The starting design was an antibody Fv of 225 residues, modelled against a bacterial glyoxalase. Structures and effects alike were determined by computation, not by experiment.

Target sequence: MSGIVFFKTKELEELKEYYLKKVECKMWMDQGDCCILQNGNFLFGFCTRENVETQGMITFYYNEKGEVDRFYEKFRDTADEKPRDNPKYPIYHFFSKDPEGRIVEFQYFYNL

Starting design: VH: EVTLKESGPALVKPTQTLTLTCTFSGFSLDTDVVGFGWIRQPPGKALEWLANIFLEESKTYNPSLKNRLTISKDTSKNQVVLTMTNMDPVDTATYYCARLGRTGFSVWGQGTMVTVSS VL: DIQMTQSPSSLSASVGDRVTITCLASEDIANLLAWYQQKPGKAPKLLIYAADKLQSGVPSRFSGSGSGTDYTLTISSLQPEDFATYYCQQRLVTPWTFGGGTKVEIK

Backbone model:
């Protein structure tokens, strides 16, 4: 059993291409005016609505530090900074934004 | 077991409107069904996607058929209907309806041949 | 529109042969690619979805591979019942375009 987080959007087709191509998610279910994407065991979705929900942050974590670097090279034009160690938490990460301005984080946890 | 069957006229004159009905049975809503689609195949030619209708009534159409297509669904009758206006001899084809699931077009009807001629 | 180019358009092979069919998309389709089999006079049958996932009830001699723009259907040991035409289809963006088909003939 699991859950799904949904966000309202006005740019469903652009978001589908972004998360499928750049973030390398998989399509779990295409429902027409909604879709559900998958990254590992994480399910999240977008539905076409009149208002847009961009608050919060979507974090993708990876088992290899080199995956964070690989994604940084794909996101170089939209990333805020190079990947770095966090001074408080044992993580190596960087941030970017999706096409509607949602914060997207790519991270690796040390010692997991 | 899910089955689909297309019905409609076998012969249509140029400029007329084609109406095809897909009747489905054995349908289970607890499966991975997300919608229905229509696909056609001219004799000896490749498959061509026409339209989808999703369970929530959202619709997508092949843009090359510029407002000639209308797809609708009547759940109370277990039917999906395709209407295609201004038929032309080049539209001669076998027309299939198919169930759209999470994996794709997982179940197809047997198809119905539509000939467009005067 | 995303164009799907299949090759070869036809081939002949013997029972037991390994058969490879390719499908080239005009742009990255993010593994949203399906393979269908169609026997003469019959409706298509879904074989492979998401580029490399085997549809339920399909024999394991069928497999899919590829990514980005280049995709492949492989039949590891051709059987007499595999005489058919095979189509790829992308489902990333509408129109959900099919390839032109590959006819497999058994010698």
């Amino acid at each position: 059993m699991s859950g799904i987080v949904f966000f309202k959007t006005k740019e469903l087709e652009e978001l589908k291409e972004y998360y499928l191509k750049k973030v390398e998610c998989k399509m779990w279910m295409d429902q027409g005016d909604c879709c559900i994407l998958q990254n590992g065991n994480f399910l999240f979705g977008f539905c076409t609505r009149e208002n847009v929900e961009t608050q919060g942050m979507i974090t993708f974590y990876y088992n290899e530090k080199g995956e964070v670097d690989r994604f940084y090279e794909k996101f170089r034009d939209t990333a805020d900074e190079k990947p770095r160690d966090n001074p408080k938490y044992p993580i190596y990460h960087f941030f970017s934004k999706d096409p509607e301005g949602r914060i997207v984080e790519f991270q690796y946890f040390y010692n997991l | 077991e899910v089955t689909l069957k297309e019905s409609g006229p076998a012969l249509v004159k140029p400029t007329q409107t084609l109406t095809l009905t897909c009747t489905f049975s054995g349908f289970s809503l607890d499966t991975d069904v997300v919608g229905f689609g229509w696909i056609r195949q001219p004799p000896g030619k490749a498959l061509e996607w026409l339209a989808n209708i999703f369970l929530e009534e959202s619709k997508t159409y092949n843009p090359s058929l510029k407002n000639r297509l209308t797809i609708s669904k009547d759940t109370s009758k277990n039917q999906v209907v395709l209407t295609m206006t201004n038929m032309d001899p080049v539209d001669t084809a076998t027309y299939y309806c198919a169930r759209l699931g999470r994996t794709g077009f997982s179940v197809w009807g047997q198809g119905t041949m539509v000939t467009v001629s005067s | 529109d995303i164009q799907m180019t299949q090759s070869p358009s036809s081939l002949s092979a013997s029972v037991g042969d390994r058969v490879t069919i390719t499908c080239l998309a005009s742009e990255d389709i993010a593994n949203l690619l399906a393979w269908y089999q169609q026997k003469p006079g019959k409706a298509p049958k879904l074989l492979i979805y998401a580029a490399d996932k085997l549809q339920s009830g399909v024999p394991s001699r069928f497999s899919g591979s590829g990514s980005g723009t280049d995709y492949t259907l492989t039949i590891s040991s051709l059987q007499p019942e595999d005489f058919a035409t095979y189509y790829c289809q992308q489902r990333l963006v509408t129109p959900w375009t099919f390839g032109g088909g590959t006819k497999v003939e058994i010698k």

Residues are numbered sequentially along each chain, not by an antibody scheme. The Fv lay across a target helix bearing K16, E17, L20 and K21, a strand from K26 to D30, and the loop from Q31 to D33. Heavy-chain V34 and R102 rested against target M29, and heavy-chain F54 covered target Q31 and G32. At the helix, light-chain E27 formed a salt bridge with target K21, light-chain D28 met that lysine through packing and a backbone hydrogen bond, and light-chain A30 touched target L20. Along the strand, light-chain L32 sat on target M27, and light-chain K53 lay near target K26. Each step was made from, and compared with, the best design up to that point, called the parent sequence.

## Step 1: heavy-chain F54N

A small polar amide replaced the phenyl ring that lay over target Q31 and G32. The swap was computed to be strongly unfavorable. The variant had no reliable pose, so its contacts could not be read, but the loss suggested that the ring helped seat the heavy chain on the loop.

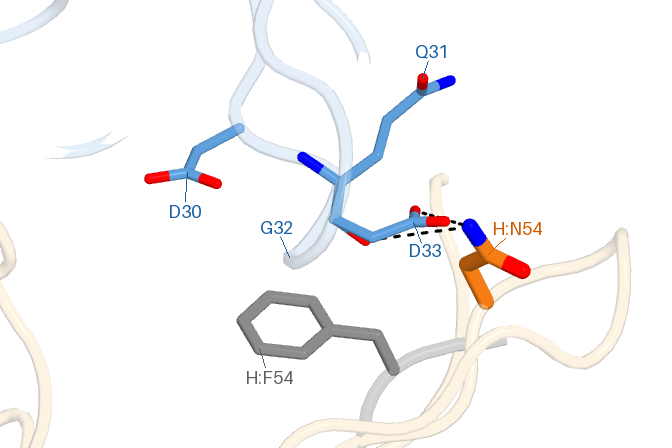
Heavy-chain F54N beside target D30, Q31, G32 and D33, with the old side chain in gray, the new one in orange and target residues in blue. Each close-up shows one of several predicted models, with close polar atoms joined by dashes; the description keeps to bonds found in a majority of the models.

## Step 2: light-chain D28Y/A30Y

Tyrosines replaced light-chain D28, which hydrogen-bonded to target K21, and light-chain A30, which touched target L20. The pair scored far below the parent sequence, and the model could not place it with confidence. Two large rings may have crowded the helix, although their effects could not be separated here.

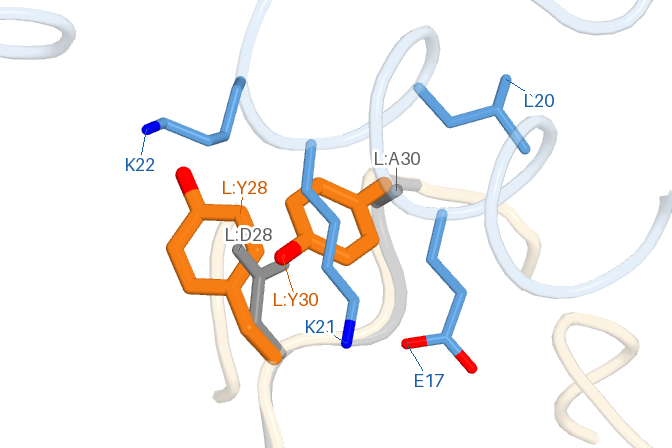
Light-chain D28Y/A30Y, laid onto the earlier design's pose, with target E17, L20, K21 and K22.

## Step 3: heavy-chain F54L

Leucine kept a hydrophobic side chain at the position facing target Q31 and G32, but made it smaller and branched. Predicted binding was much weaker, and no dependable pose emerged. Hydrophobicity alone was apparently not enough. Glycine leaves the backbone exposed, and a flat ring may cover such a surface better than a branched chain.

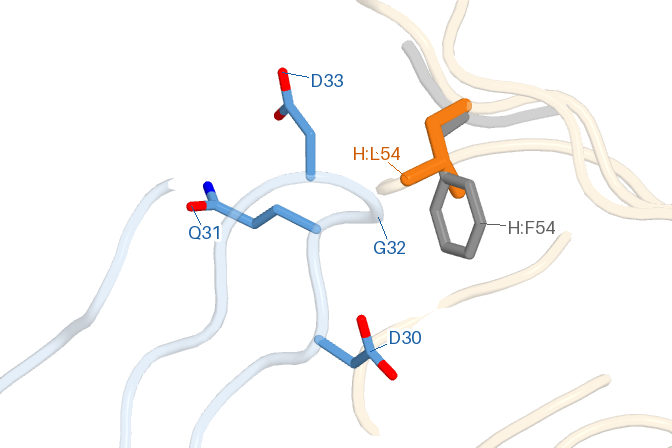
Heavy-chain F54L, laid onto the earlier design's pose, with target D30 through D33.

## Step 4: heavy-chain F54H/light-chain A30V

Histidine replaced the heavy-chain ring on target Q31 and G32, while valine enlarged the light-chain alanine next to target L20. The calculation strongly disfavored the combination and left its placement uncertain. The more polar ring, the added bulk at the helix, or both could have been responsible.

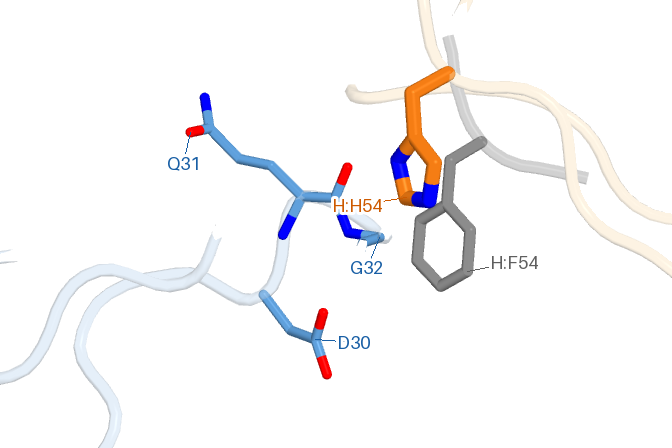
Heavy-chain F54H with target D30, Q31 and G32.

## Step 5: heavy-chain V34N/F54H

The same histidine was paired with asparagine in place of heavy-chain V34, which had leaned on target M29. This variant fell far below the parent sequence and gave no trustworthy contacts. Both swaps made a nonpolar contact more polar, plausibly raising the cost of burying it, but neither could be blamed alone.

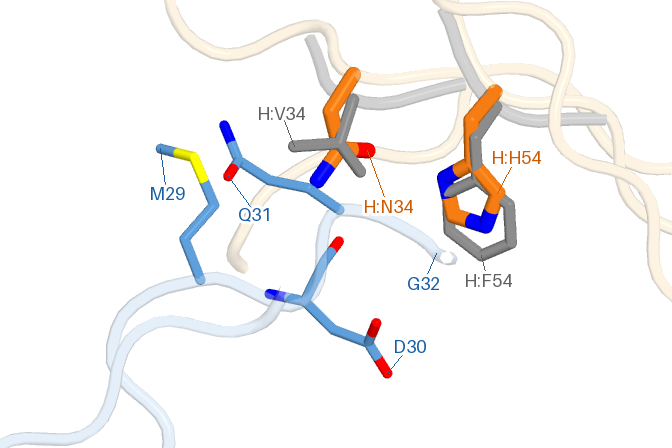
Heavy-chain V34N/F54H, laid onto the earlier design's pose, with target M29 through G32.

## Step 6: light-chain L92W

Light-chain L92, which only grazed target E13, K16, L20 and K21, became tryptophan. The result was much weaker predicted binding, so the starting design remained the parent sequence. With no settled pose to inspect, the cause was unclear; the fused rings may have fitted poorly beside the helix.

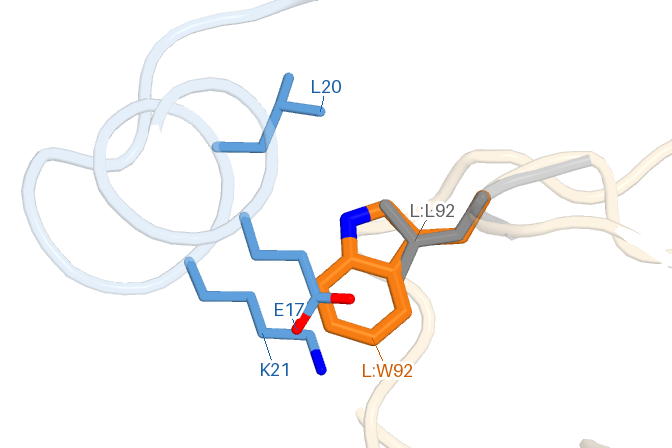
Light-chain L92W, laid onto the earlier design's pose, with target E17, L20 and K21.

## Step 7: heavy-chain E56S

Heavy-chain E56 had no consistent contact with the target and was shortened to a neutral serine. The swap was computed to be favorable and was carried forward. The serine formed a hydrogen bond with target D33. A small hydroxyl probably suited this acidic neighbor, since it could donate a hydrogen bond where glutamate offered another negative charge.

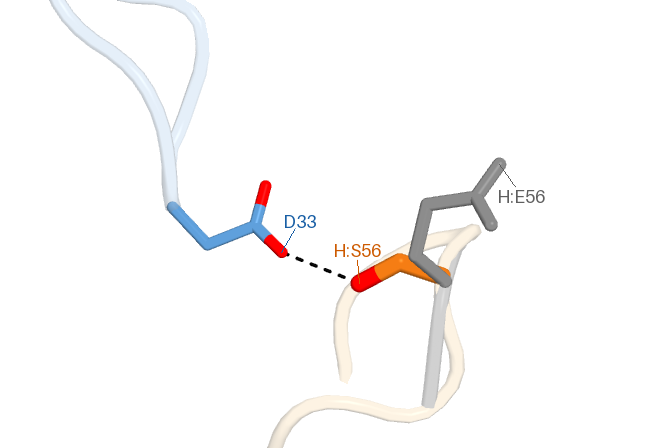
Heavy-chain E56S with target D33, the old binder laid onto the new pose.

## Step 8: light-chain K53E

This swap reversed the charge of light-chain K53, which had been near target K26 at the start but held no steady contact in the current parent sequence. The variant scored above that parent and replaced it.

The glutamate only brushed target K26, and the pose shifted. Heavy-chain V34 and F54 regained their starting contacts with target M29 and Q31, respectively, and heavy-chain R102 gained a hydrogen bond to the backbone of target W28. Heavy-chain F54 moved off target D33, while light-chain E27 lost both its salt bridge to target K21 and its closeness to the like-charged target E17. A better charge match near the target lysine may have let the Fv settle onto the strand.

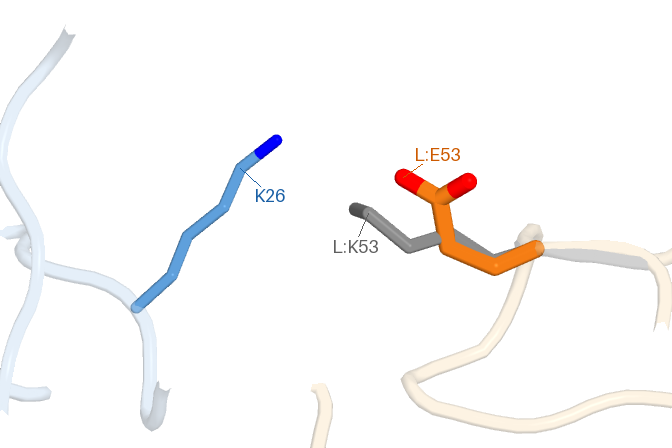
Light-chain K53E with target K26, the old binder laid onto the new pose.

## Step 9: heavy-chain F54W

The phenyl ring on target Q31 and G32 was enlarged to an indole. Predicted binding was essentially unchanged, and the parent sequence kept phenylalanine. Tryptophan preserved those contacts and also reached target D30. The loop appeared to accept another broad aromatic face without rewarding the extra area.

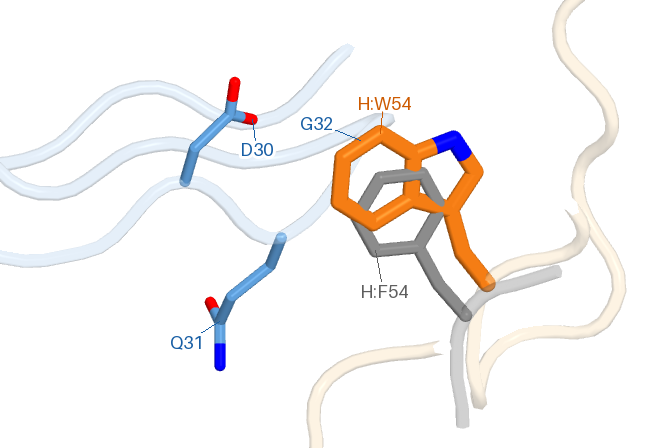
Heavy-chain F54W with target D30, Q31 and G32.

## Step 10: heavy-chain S58L/R102Q

Leucine replaced heavy-chain S58, which sat against target D33. Glutamine replaced heavy-chain R102, which lay along target W28 and M29 and hydrogen-bonded to the W28 backbone. The pair was disfavored by the calculation.

Leucine touched target G32 and D33, while glutamine stayed on target M29 and bonded to the backbone of target D30 instead. Heavy-chain V34 came off target M29 and heavy-chain F54 off target Q31. Light-chain E27 returned to target K21 and E17, and light-chain L92 met target E17. The new contacts seemed not to repay those lost at the strand and loop, though each swap's share was unknown.

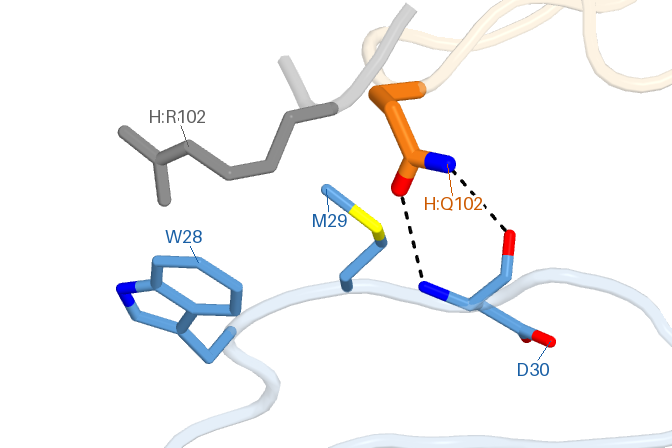
Heavy-chain R102Q with target W28, M29 and D30.

## Step 11: light-chain A30Y

The alanine against target L20 became tyrosine, this time with light-chain D28 retained. The computed effect was strongly unfavorable. The ring contacted target L20 and K21, and light-chain L92 gained a backbone hydrogen bond with target K16, but light-chain D28 lost its hydrogen bond and packing with target K21. The added bulk probably displaced that neighbor, which could also account for part of step 2.

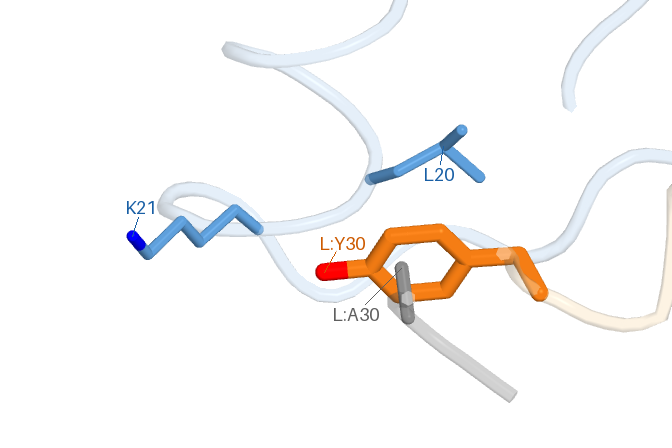
Light-chain A30Y with target L20 and K21.

## Step 12: heavy-chain R102N

The arginine spanning target W28 and M29 was swapped, on its own, for asparagine. Predicted binding was weaker. Asparagine merely skimmed target M29, D30 and Q31, and heavy-chain V34 and F54 again lost target M29 and Q31. Salt bridges from light-chain R91 to target D30 and from light-chain E27 to target K21 did not compensate, and that glutamate again neared target E17. As with glutamine, the shorter side chain seemed unable to reach the target W28 backbone.

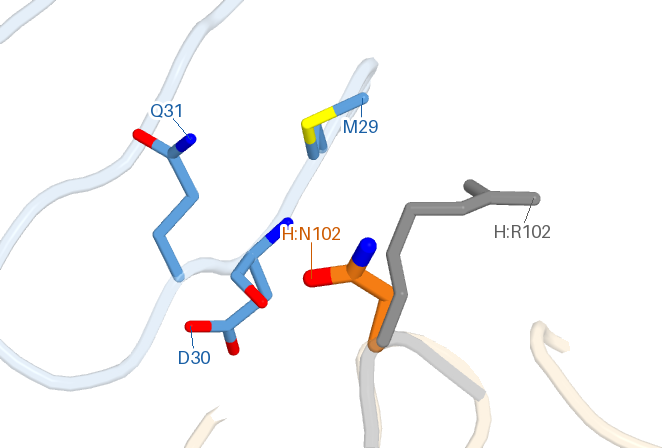
Heavy-chain R102N with target M29, D30 and Q31, the old binder laid onto the new pose.

## Step 13: heavy-chain S58G

Glycine removed the small side chain that rested on target D33. The variant scored below the parent sequence. Contact with that aspartate became marginal, and heavy-chain R102 lost its hydrogen bond to the target W28 backbone. Less packing and a more flexible binder backbone may have loosened the fit beyond the swapped position.

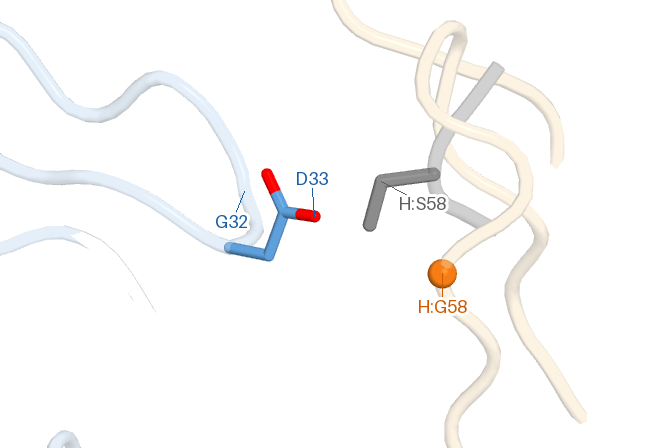
Heavy-chain S58G with target G32 and D33.

## Step 14: heavy-chain F54N

Asparagine again replaced the ring over target Q31 and G32, now in a parent sequence carrying heavy-chain E56S and light-chain K53E. The calculation disfavored it by a wide margin. This time contacts could be read: the amide hydrogen-bonded to the target Q31 backbone and to target D33, while heavy-chain R102 lost its bond to target W28. Polar contacts, which must compete with water, appeared to be a poor substitute for aromatic packing.

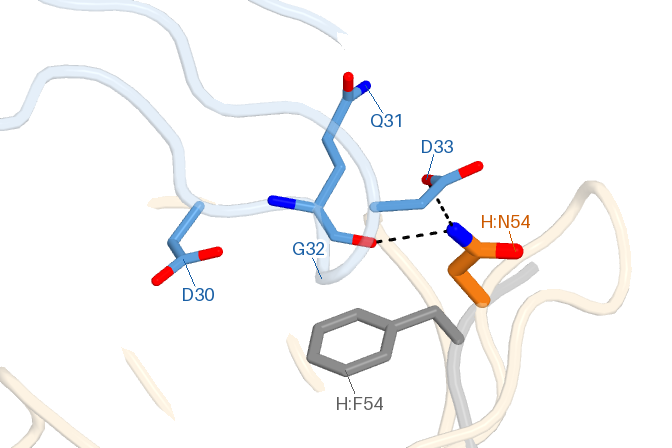
Heavy-chain F54N with target D30 through D33.

## Step 15: light-chain L92Y/V93K

Tyrosine replaced light-chain L92, with its faint contacts to target E13, K16, L20 and K21, and lysine replaced light-chain V93, which scarcely reached target E17. Predicted binding was stronger, and both swaps entered the parent sequence.

The tyrosine lay against target L20 and K21 and hydrogen-bonded to the latter; the new lysine found no stable partner. The contacts pointed toward tyrosine, whose narrower ring and hydroxyl may have fitted where tryptophan had not. However, a positive charge near target E13 and E17 could also have helped, and neither swap was tested alone.

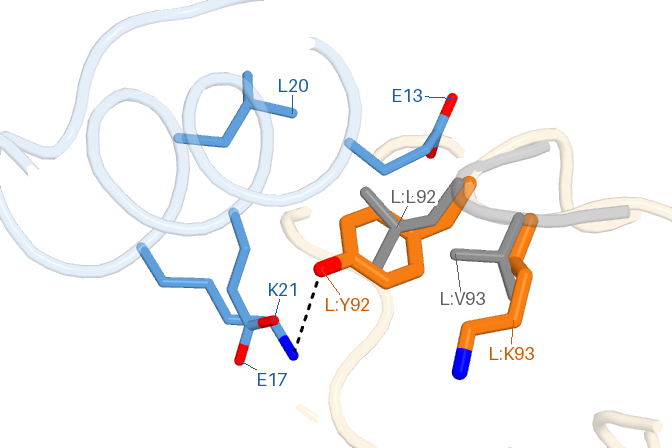
Light-chain L92Y/V93K with target E13, E17, L20 and K21.

## Step 16: heavy-chain F54H

Histidine, previously seen only in paired swaps, replaced the phenylalanine on target Q31 and G32. It scored below the parent sequence and was not kept. It touched the same residues, so the contacts alone did not explain the loss. A smaller, more polar ring probably packed less effectively, consistent with only tryptophan having matched phenylalanine here.

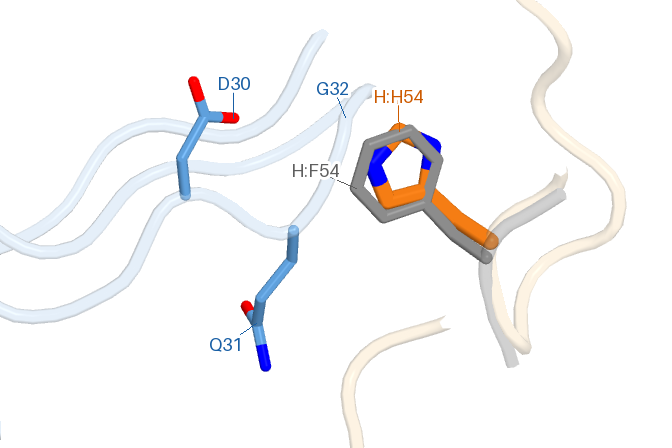
Heavy-chain F54H with target D30, Q31 and G32.

## The resulting design

The best design of the series was that of step 15, carrying heavy-chain E56S and light-chain K53E/L92Y/V93K. It scored far above the starting design, and its interface was predicted with confidence.

Final design: VH: EVTLKESGPALVKPTQTLTLTCTFSGFSLDTDVVGFGWIRQPPGKALEWLANIFLSESKTYNPSLKNRLTISKDTSKNQVVLTMTNMDPVDTATYYCARLGRTGFSVWGQGTMVTVSS VL: DIQMTQSPSSLSASVGDRVTITCLASEDIANLLAWYQQKPGKAPKLLIYAADELQSGVPSRFSGSGSGTDYTLTISSLQPEDFATYYCQQRYKTPWTFGGGTKVEIK

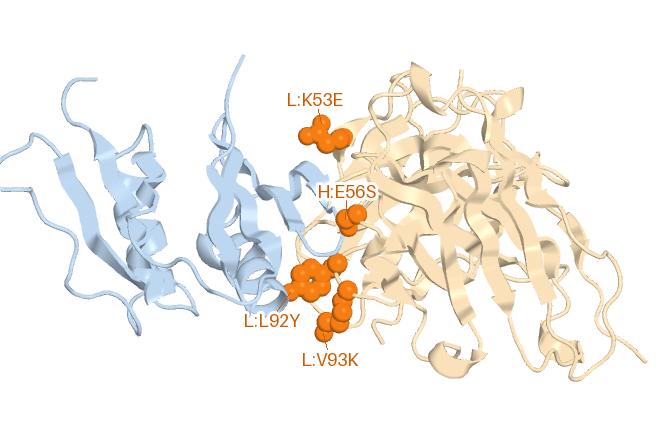
The whole final complex, with the target in pale blue, the binder in pale orange and the side chains that differ from the start as orange spheres.

## What the predictions favored

At the target loop, the predictions favored a broad, nonpolar aromatic face at heavy-chain 54, either phenylalanine or tryptophan, over target Q31 and G32. Near target D33 they favored serine over glutamate at heavy-chain 56 and over glycine at heavy-chain 58, although only the latter serine remained a clear contact in the final model.

Along the strand, the interface rested on the long arginine at heavy-chain 102, which covered target W28 and M29 and bonded to the backbone. Nonpolar heavy-chain V34 sat on target M29 and Q31, and light-chain L32 on target M27. Near target K26, glutamate was preferred to lysine at light-chain 53.

At the helix, the favored arrangement kept light-chain D28 on target K21 and a small residue at light-chain 30, with light-chain Y92, introduced together with light-chain K93, against target L20 and K21. The predictions argued against tyrosine at light-chain 30, tryptophan at light-chain 92, shorter amides at heavy-chain 102, and polar or aliphatic side chains at heavy-chain 54, even where such swaps made new contacts of their own.